Mutants of a minibinder against an MmcQ/YjbR family protein

The target is a putative DNA-binding protein of the MmcQ/YjbR family, from Pseudomonadota.

Target sequence: MDLQQTQRFCAGLPGATVTEWGEPANLLAYFVGGKRFAHFKTSAPERWRFSFKVAPERFLELTDQPGIKPARWLGRYRWITVVDVCAMPDEELQSLIRWSYRAALATLSRARQREIAGTTTTPANQPARVKKRQVSPR

Starting binder sequence: GKLTAEEYDERVDRRMGQRYDAAMAEVERILRERQRREPGFAPTEAEFREAFSNMMDDFLFAMRDAIFAELNAELAQ

This is the structural model for those sequences.
């Protein structure tokens, strides 16, 4: 996926919201139920590097690949950074993002998880709309 | 005091590292308190480790934001 396709994929996940911060964070971040599951860096020199959480068994083998490294600050908790989203096969990137999304979703109450899953069964032709607002990261 | 983005990020990393052990202790304390006070929260060891990892994500993002505020105030002086 290119950059725009990756952004649409993240924003199209059930109940996903997007928040953008300027300086000093310089992030475009994706949340489900208030839990972050992915973000892009929006400033040079790391602009459009993409980070998300991975399964424990995938961390070492993924970060051993060219263009994938432990995320700054969060690598100990299995966040990775993909330098160029275009370099990863589409199905692999989607699978990894879905894992991060599901891990974030799993931190919510079961009632909340069922409510969020219900939004994907609505017969609307468009993904859930994400409102833009300034949010303090948690 | 003008910093490059890379110098700024290195200062953030250093402060995150200095606070890391305290964050782990606090997250463990919060989760142990939940076990004691919430009858519905009875995790296995594996579930506890996963809850710990997930809470650490939130804690580290909050620490980063606090460190951003500190550094920005210092650089403005």
């Amino acid at each position: 996926m290119d950059l725009q396709q990756t952004q649409r994929f993240c924003a199209g996940l059930p109940g996903a919201t997007v928040t953008e911060w300027g300086e000093p964070a310089n992030l475009l971040a994706y949340f489900v139920g208030g839990k972050r599951f992915a973000h892009f860096k929006t400033s040079a020199p790391e602009r459009w590097r993409f980070s998300f959480k991975v399964a424990p068994e995938r961390f070492l083998e993924l970060t051993d690949q060219p263009g994938i490294k432990p995320a700054r600050w969060l690598g100990r908790y299995r966040w990775i950074t993909v330098v160029d989203v275009c370099a990863m096969p589409d199905e692999e990137l989607q699978s990894l993002i879905r894992w991060s999304y599901r891990a974030a979703l799993a931190t919510l109450s079961r009632a909340r998880q069922r409510e969020i899953a219900g939004t994907t069964t609505t017969p609307a032709n468009q993904p859930a709309r994400v409102k833009k607002r300034q949010v303090s990261p948690r | 005091g003008k910093l490059t983005a890379e110098e700024y990020d290195e200062r953030v990393d250093r402060r995150m590292g200095q606070r890391y052990d305290a964050a782990m202790a606090e997250v463990e304390r919060i989760l142990r308190e939940r076990q004691r006070r919430e009858p519905g929260f009875a995790p296995t060891e594996a579930e506890f480790r996963e809850a710990f990892s997930n809470m650490m994500d939130d804690f580290l993002f909050a620490m980063r934001d606090a460190i951003f505020a500190e550094l920005n105030a210092e650089l403005a002086q």

All structures here are computed, and every judgment about binding comes from a predicted interface rather than a measurement.

The A5G/D57Y mutant is predicted to lose affinity for the target. In the starting binder, D57 on helix 2 makes a salt bridge with target K53 and a hydrogen bond with target W79, while A5 on helix 1 only grazes target A44. The mutant cannot be placed reliably on the target. Tyrosine is bulky and uncharged, so losing the K53 pairing is the likelier cause, though glycine may also loosen helix 1. The starting design remains the current lead.

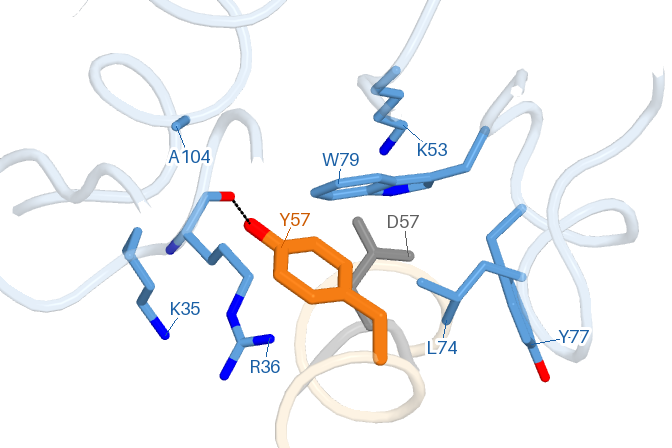
D57Y near target K53, Y77 and W79, with the old side chain in gray, the new one in orange and target residues in blue. Throughout, dashed lines are the polar contacts of just the one model drawn; only those that persist from model to model count as bonds in the text.

A5I/F61Q, applied to this binder, yields a looser binder in the prediction. The ring of binder F61, on helix 2, lies against target R36, H39, L74 and W79. Glutamine trades that broad nonpolar face for a flexible amide, and the model finds no convincing arrangement for the complex. I suspect F61Q more than the peripheral A5I, but the two are not separated. Neither is kept.

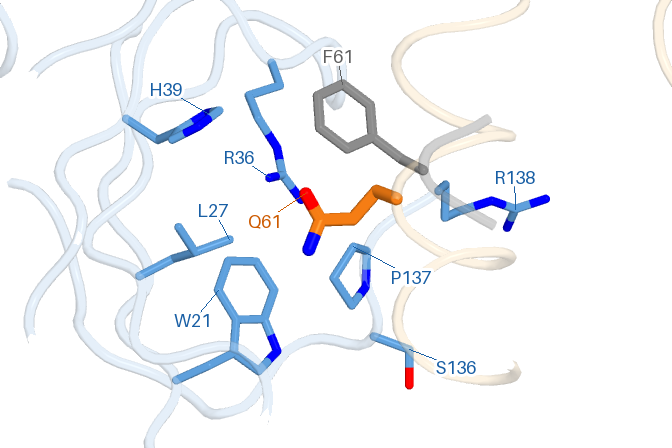
F61Q laid onto the earlier design's pose, near target W21, L27, R36 and H39.

In the Y8W/D13N/R64Q mutant, predicted recognition of the target is greatly improved. On helix 1, W8 rests against target P24 as the tyrosine did, with a larger ring. N13 gives up the salt bridge to target R72 but still touches it and keeps the hydrogen bond to target W73. On helix 2, R64 lay against W73 but also close to target R36, a like charge, whereas Q64 makes no lasting contact. Binder Y20 now reaches W73 too. Relief of that repulsion is a plausible contributor, although no single edit can take the credit. All three go into the new current lead.

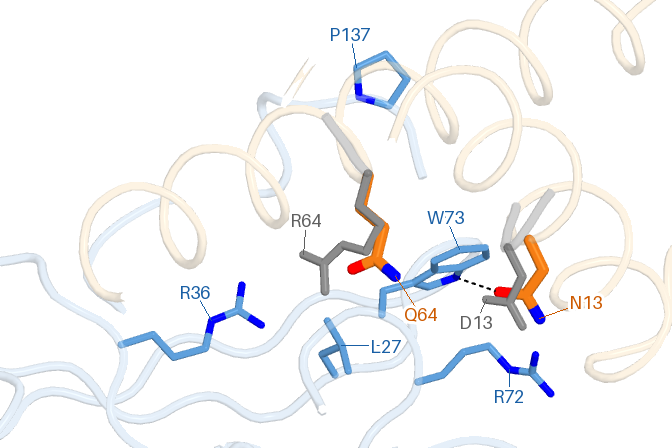
D13N and R64Q with target R36, R72 and W73.

For N13L/M56R, the computed verdict on binding is much worse. Leucine cannot make the hydrogen bond that binder N13 forms with target W73. Arginine replaces the helix 2 methionine lying against target Y77, bringing positive charge toward a loop that already carries R76 and R78. Either could explain why no dependable complex emerges, and both are dropped.

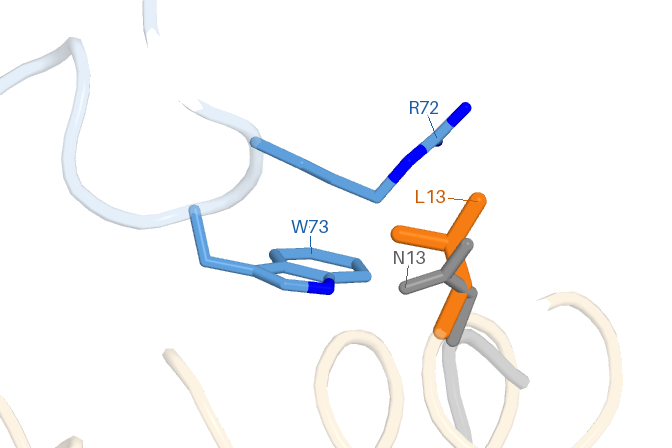
N13L laid onto the earlier design's pose, beside target R72 and W73.

If F52W/L60N is engineered into the binder, the target is expected to find it a far looser partner. Both helix 2 residues normally touch target Y77, and L60 also meets target L74. The mutant's position is uncertain, but asparagine would put a polar group into this hydrophobic patch, and tryptophan may be too large for the space phenylalanine fills. The current lead stands.

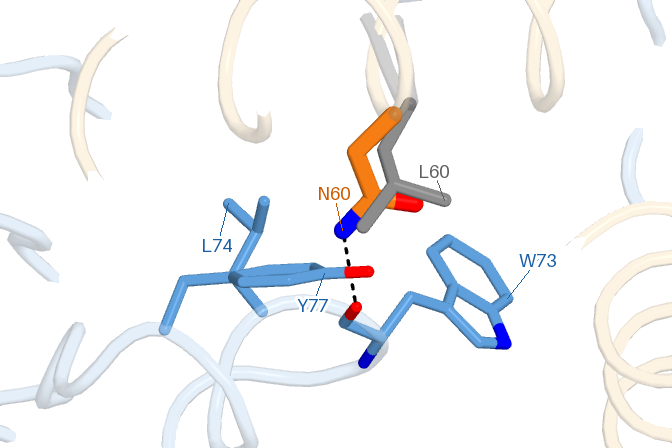
L60N with target W73, L74 and Y77.

The D58E mutant shows much poorer predicted binding. Binder D58, on helix 2, lies against target K35 and forms a salt bridge with it. Glutamate keeps the charge and adds just one methylene, yet the model can no longer dock the binder with confidence. I infer that the reach of this side chain matters, and that charge alone is not enough. Aspartate stays.

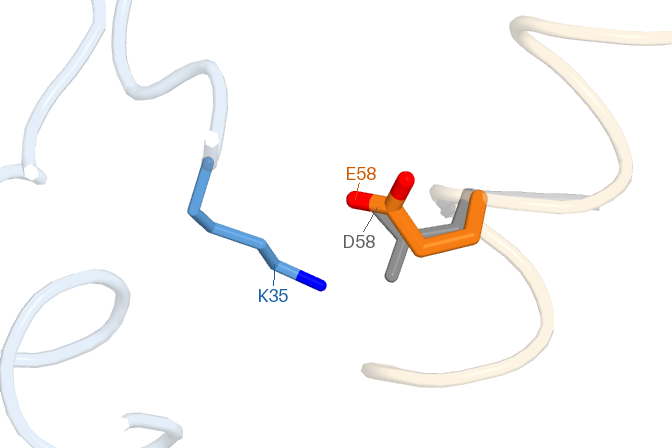
D58E laid onto the earlier design's pose, next to target K35.

The Y20E/F61V mutant is predicted to lose a great deal of affinity. In the current lead, Y20 on helix 1 hydrogen bonds to the backbone of target W73 and leans on W73 and R76, while binder F61 covers target R36, L74 and W79. Valine is hydrophobic but much smaller, and glutamate has no ring to offer. Removing two aromatics at once probably strips away too much contact surface, and no trustworthy pose remains. Both edits are discarded.

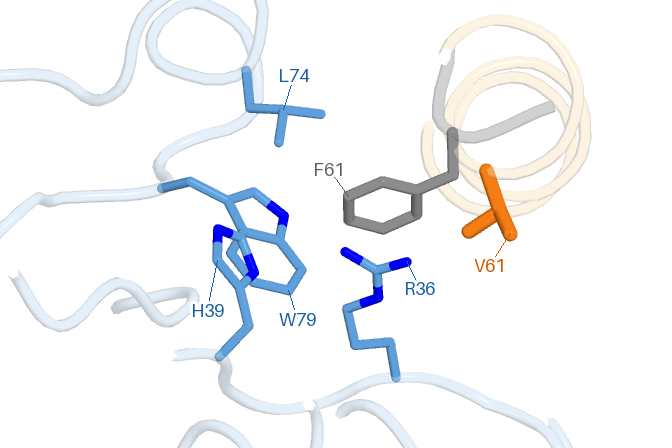
F61V laid onto the earlier design's pose, among target R36, H39, L74 and W79.

M56Y on its own yields a far looser modelled binder. The methionine lies against target Y77, and one might expect a second ring to stack there, but the complex becomes poorly defined. A rigid tyrosine may be unable to follow the surface as the slender, flexible methionine does. M56 is retained.

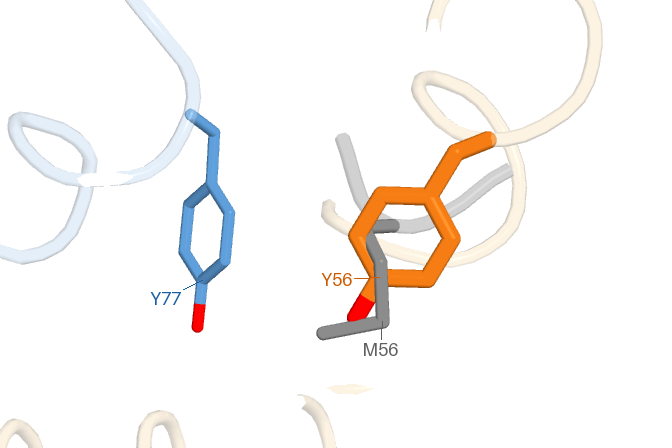
M56Y beside target Y77.

With E10R, predicted recognition is far better than in the current lead. Neither glutamate nor arginine at this helix 1 position makes a persistent contact with the target, so the contacts do not explain the gain. An indirect effect on the binder's own helix is possible, but that is conjecture. E10R joins the current lead.

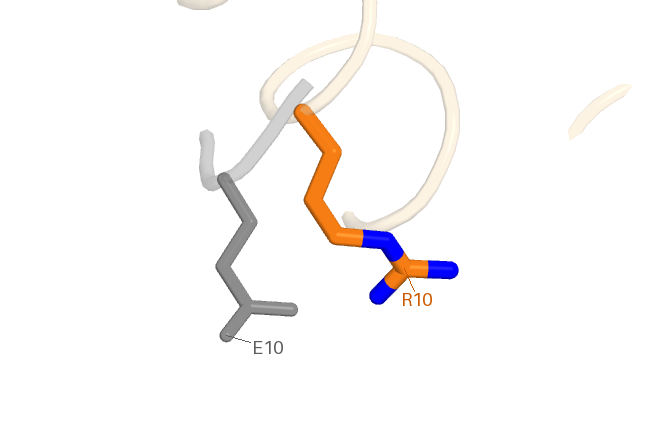
E10R, with no target residue close enough to be drawn.

The computed verdict on L3F/Y20F/F52Q is a large drop in binding. Binder F20 still lies against the target, at W73, R76 and Y77, but without a hydroxyl it loses the hydrogen bonds to the W73 backbone and to Y77. Q52 lets go of Y77, and F3, in the N-terminal loop, loses leucine's faint touch on target P24. Binder F68 also parts from target W21. The losses around W73 and Y77 look the most important, though I cannot apportion them. None of these edits is kept.

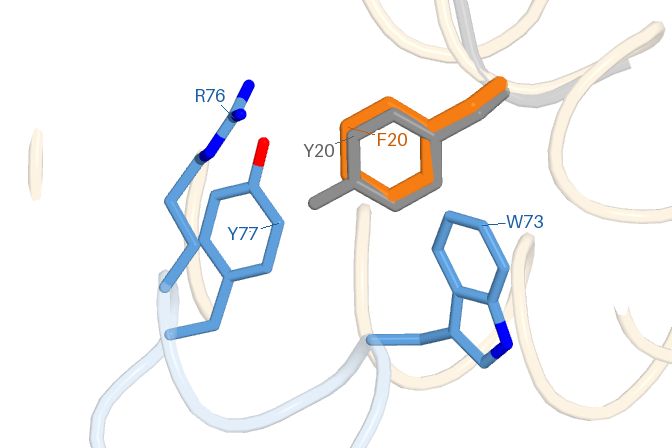
Y20F with target W73, R76 and Y77.

If M56L is introduced, the target is expected to find the binder a much looser partner. Leucine is about as large and hydrophobic as methionine, yet the pose again becomes unreliable. With arginine and tyrosine also faring badly, the contact with target Y77 seems to need a chain that is both unbranched and nonpolar. The current lead is unchanged.

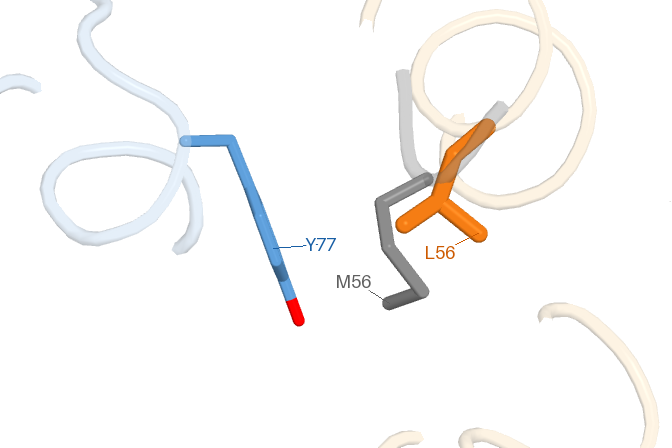
M56L beside target Y77.

The T4V/D58W/F68L mutant shows far poorer binding in the model. Tryptophan cannot replace the salt bridge from binder D58 to target K35, and leucine shrinks the helix 2 side chain that lies against target W21, A25 and L27. T4, in the binder's N-terminal loop, only brushes target P24. No clear complex is obtained. The sensitivity already seen at position 58 could account for this, so we learn little about the other two edits, and all three are dropped.

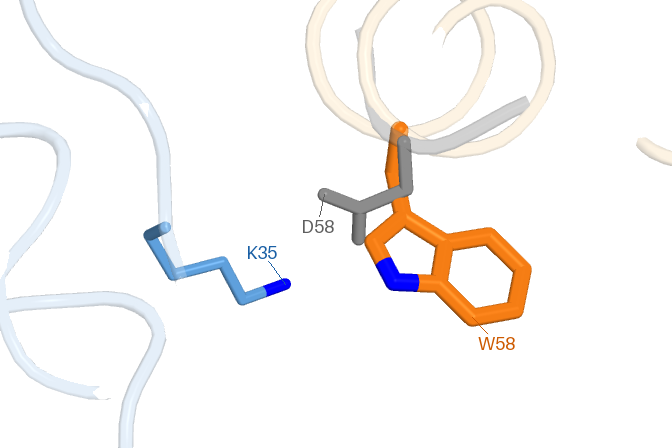
D58W laid onto the earlier design's pose, next to target K35.

The W8Y/D57E/D58G mutant is predicted to lose much of its affinity. It puts a smaller ring where binder W8 meets target P24 and A25, lengthens the acid that binds target K53 and W79, and removes the one that binds target K35. Glycine also tends to destabilize a helix. The model cannot settle on a pose, probably because both neighboring salt bridges are disturbed, although W8Y may contribute. The current lead stays.

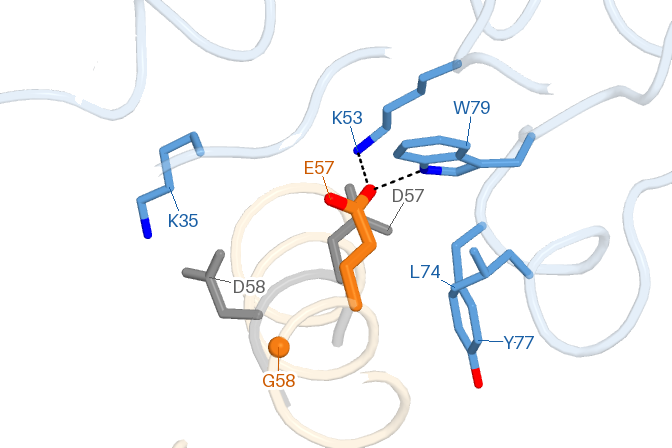
D57E and D58G with target K35, K53 and W79.

M24E/F59V yields a tighter predicted binder. M24, on helix 1, only skimmed target R76 and Y77, whereas E24 forms a salt bridge with the first and a hydrogen bond with the second. Position 59, on helix 2, has no regular target contact as either residue. The pose shifts, so that binder F68 gains target P24, while binder W8, D9 and S53 lose contacts with target A25, K41 and Y77, respectively. The new polar bonds are the natural explanation, but F59V may play a part in the shift. Both edits enter the current lead.

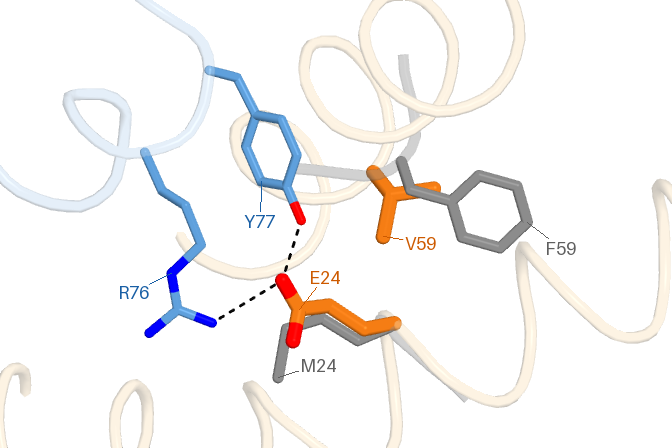
M24E and F59V, with target R76 and Y77.

In the D21G mutant, modelled recognition is about equal to that of the current lead. Although this helix 1 position is near target R76, neither residue holds a contact with the target. Unlike E24, the aspartate appears to be dispensable. With nothing gained, the edit is not adopted.

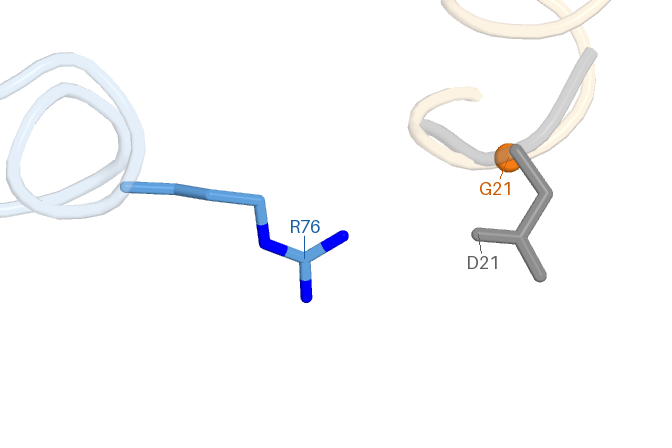
D21G near target R76.

For N13Q/E24I/D65E, the predicted verdict is weaker binding. Binder Q13 preserves the hydrogen bond to target W73 and adds contact with R72, and binder W8 picks up target E23. E65, on helix 2, just reaches target W21 and R36. But I24 merely grazes target R76 and Y77, much as methionine did. Losing its salt bridge and hydrogen bond probably outweighs the added contacts, which supports a role for E24 without isolating it. These edits are set aside.

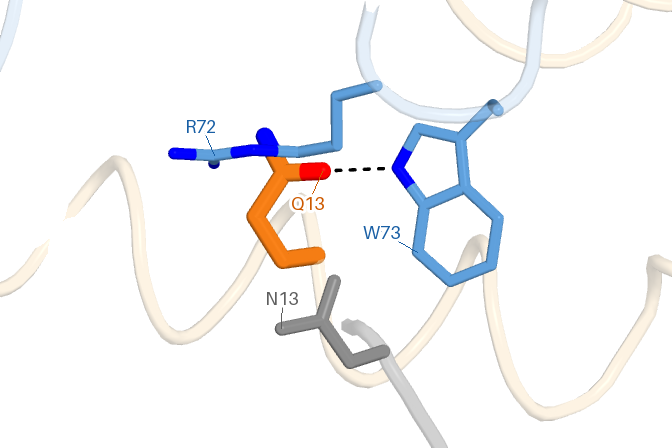
N13Q with target R72 and W73.

If E26R/R49E is built into the binder, the target should find it an essentially unchanged partner, according to the model. These opposite charge reversals, one on each helix, preserve the net charge, and neither position engages the target before or after. The current lead is retained.

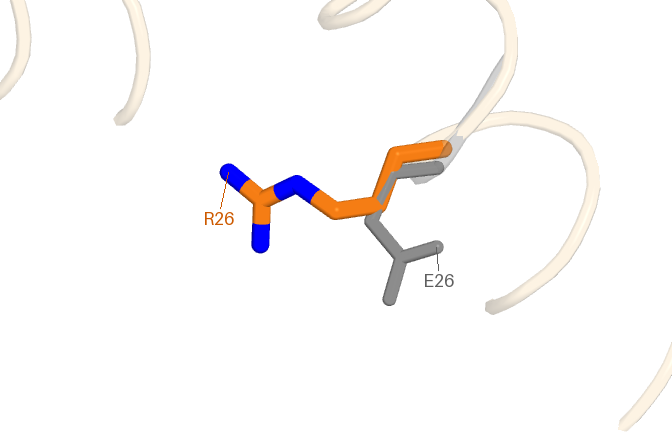
E26R, with no target residue within drawing distance.

The D65S mutant shows much the same predicted binding as the current lead. Neither aspartate nor serine at this helix 2 position keeps hold of the target, so the charge seems to matter little. The edit is not carried forward.

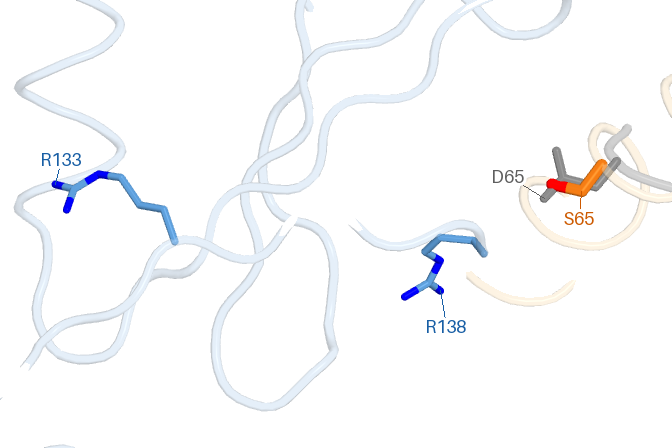
D65S with target R133 and R138.

The K2F/N54Q/N72T mutant is predicted to roughly keep the affinity of the current lead. On helix 2, Q54 retains asparagine's contact with target T107 and the backbone hydrogen bond with target K35, and adds a further hydrogen bond to K35. Binder S53 gains one to target R78. F2, in the N-terminal loop, stays clear of the target, and T72 on helix 2 scarcely reaches target Q134. The extra bonds bring no net benefit, perhaps because exposed polar groups do about as well with water. The edits are not adopted.

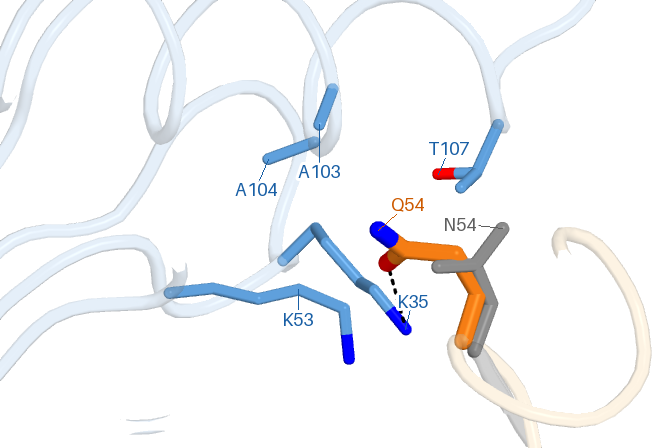
N54Q with target K35, K53 and T107.

The best design overall is therefore the starting binder with Y8W/E10R/D13N/M24E/F59V/R64Q. Its interface is modelled with confidence, and its predicted binding is far better than that of the start.

Final binder sequence: GKLTAEEWDRRVNRRMGQRYDAAEAEVERILRERQRREPGFAPTEAEFREAFSNMMDDVLFAMQDAIFAELNAELAQ

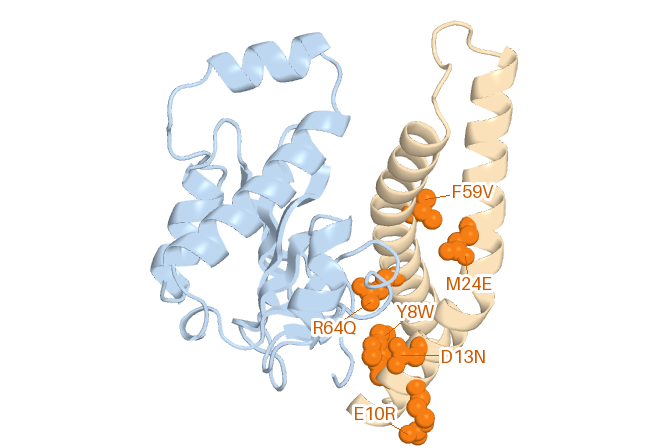
The whole final complex, with the target in pale blue, the binder in pale orange and the side chains that differ from the start as orange spheres.

The predictions favor a binder that surrounds the target's W73, L74, Y77 and W79 with well-fitted nonpolar side chains and meets the nearby basic residues with acids. On helix 2, that means methionine at 56 against target Y77, flanked by F52 and L60, and phenylalanine at 61 across target R36, H39, L74 and W79. Binder D57 and D58 pair with target K53 and K35, and binder E50 with target R78. The preferences at 56 and 58 are the best supported, since even conservative single edits there are heavily penalized; the others rest on contacts and combined edits.

On helix 1, the favored design has M16 against target W73, an amide at 13 and a tyrosine hydroxyl at 20 to hydrogen bond with that residue, and glutamate at 24 for target R76 and Y77. Binder W8 and F68 cover the target loop at P24 and A25. Arginine is favored over glutamate at 10, for reasons the contacts do not reveal, while binder positions 21, 26, 49 and 65 appear tolerant. The predictions argue against lengthening or removing the paired aspartates, putting branched or bulky residues at 56, and shrinking the hydrophobic contacts or making them polar. More tentatively, they also disfavor a positive charge at binder position 64, next to target R36.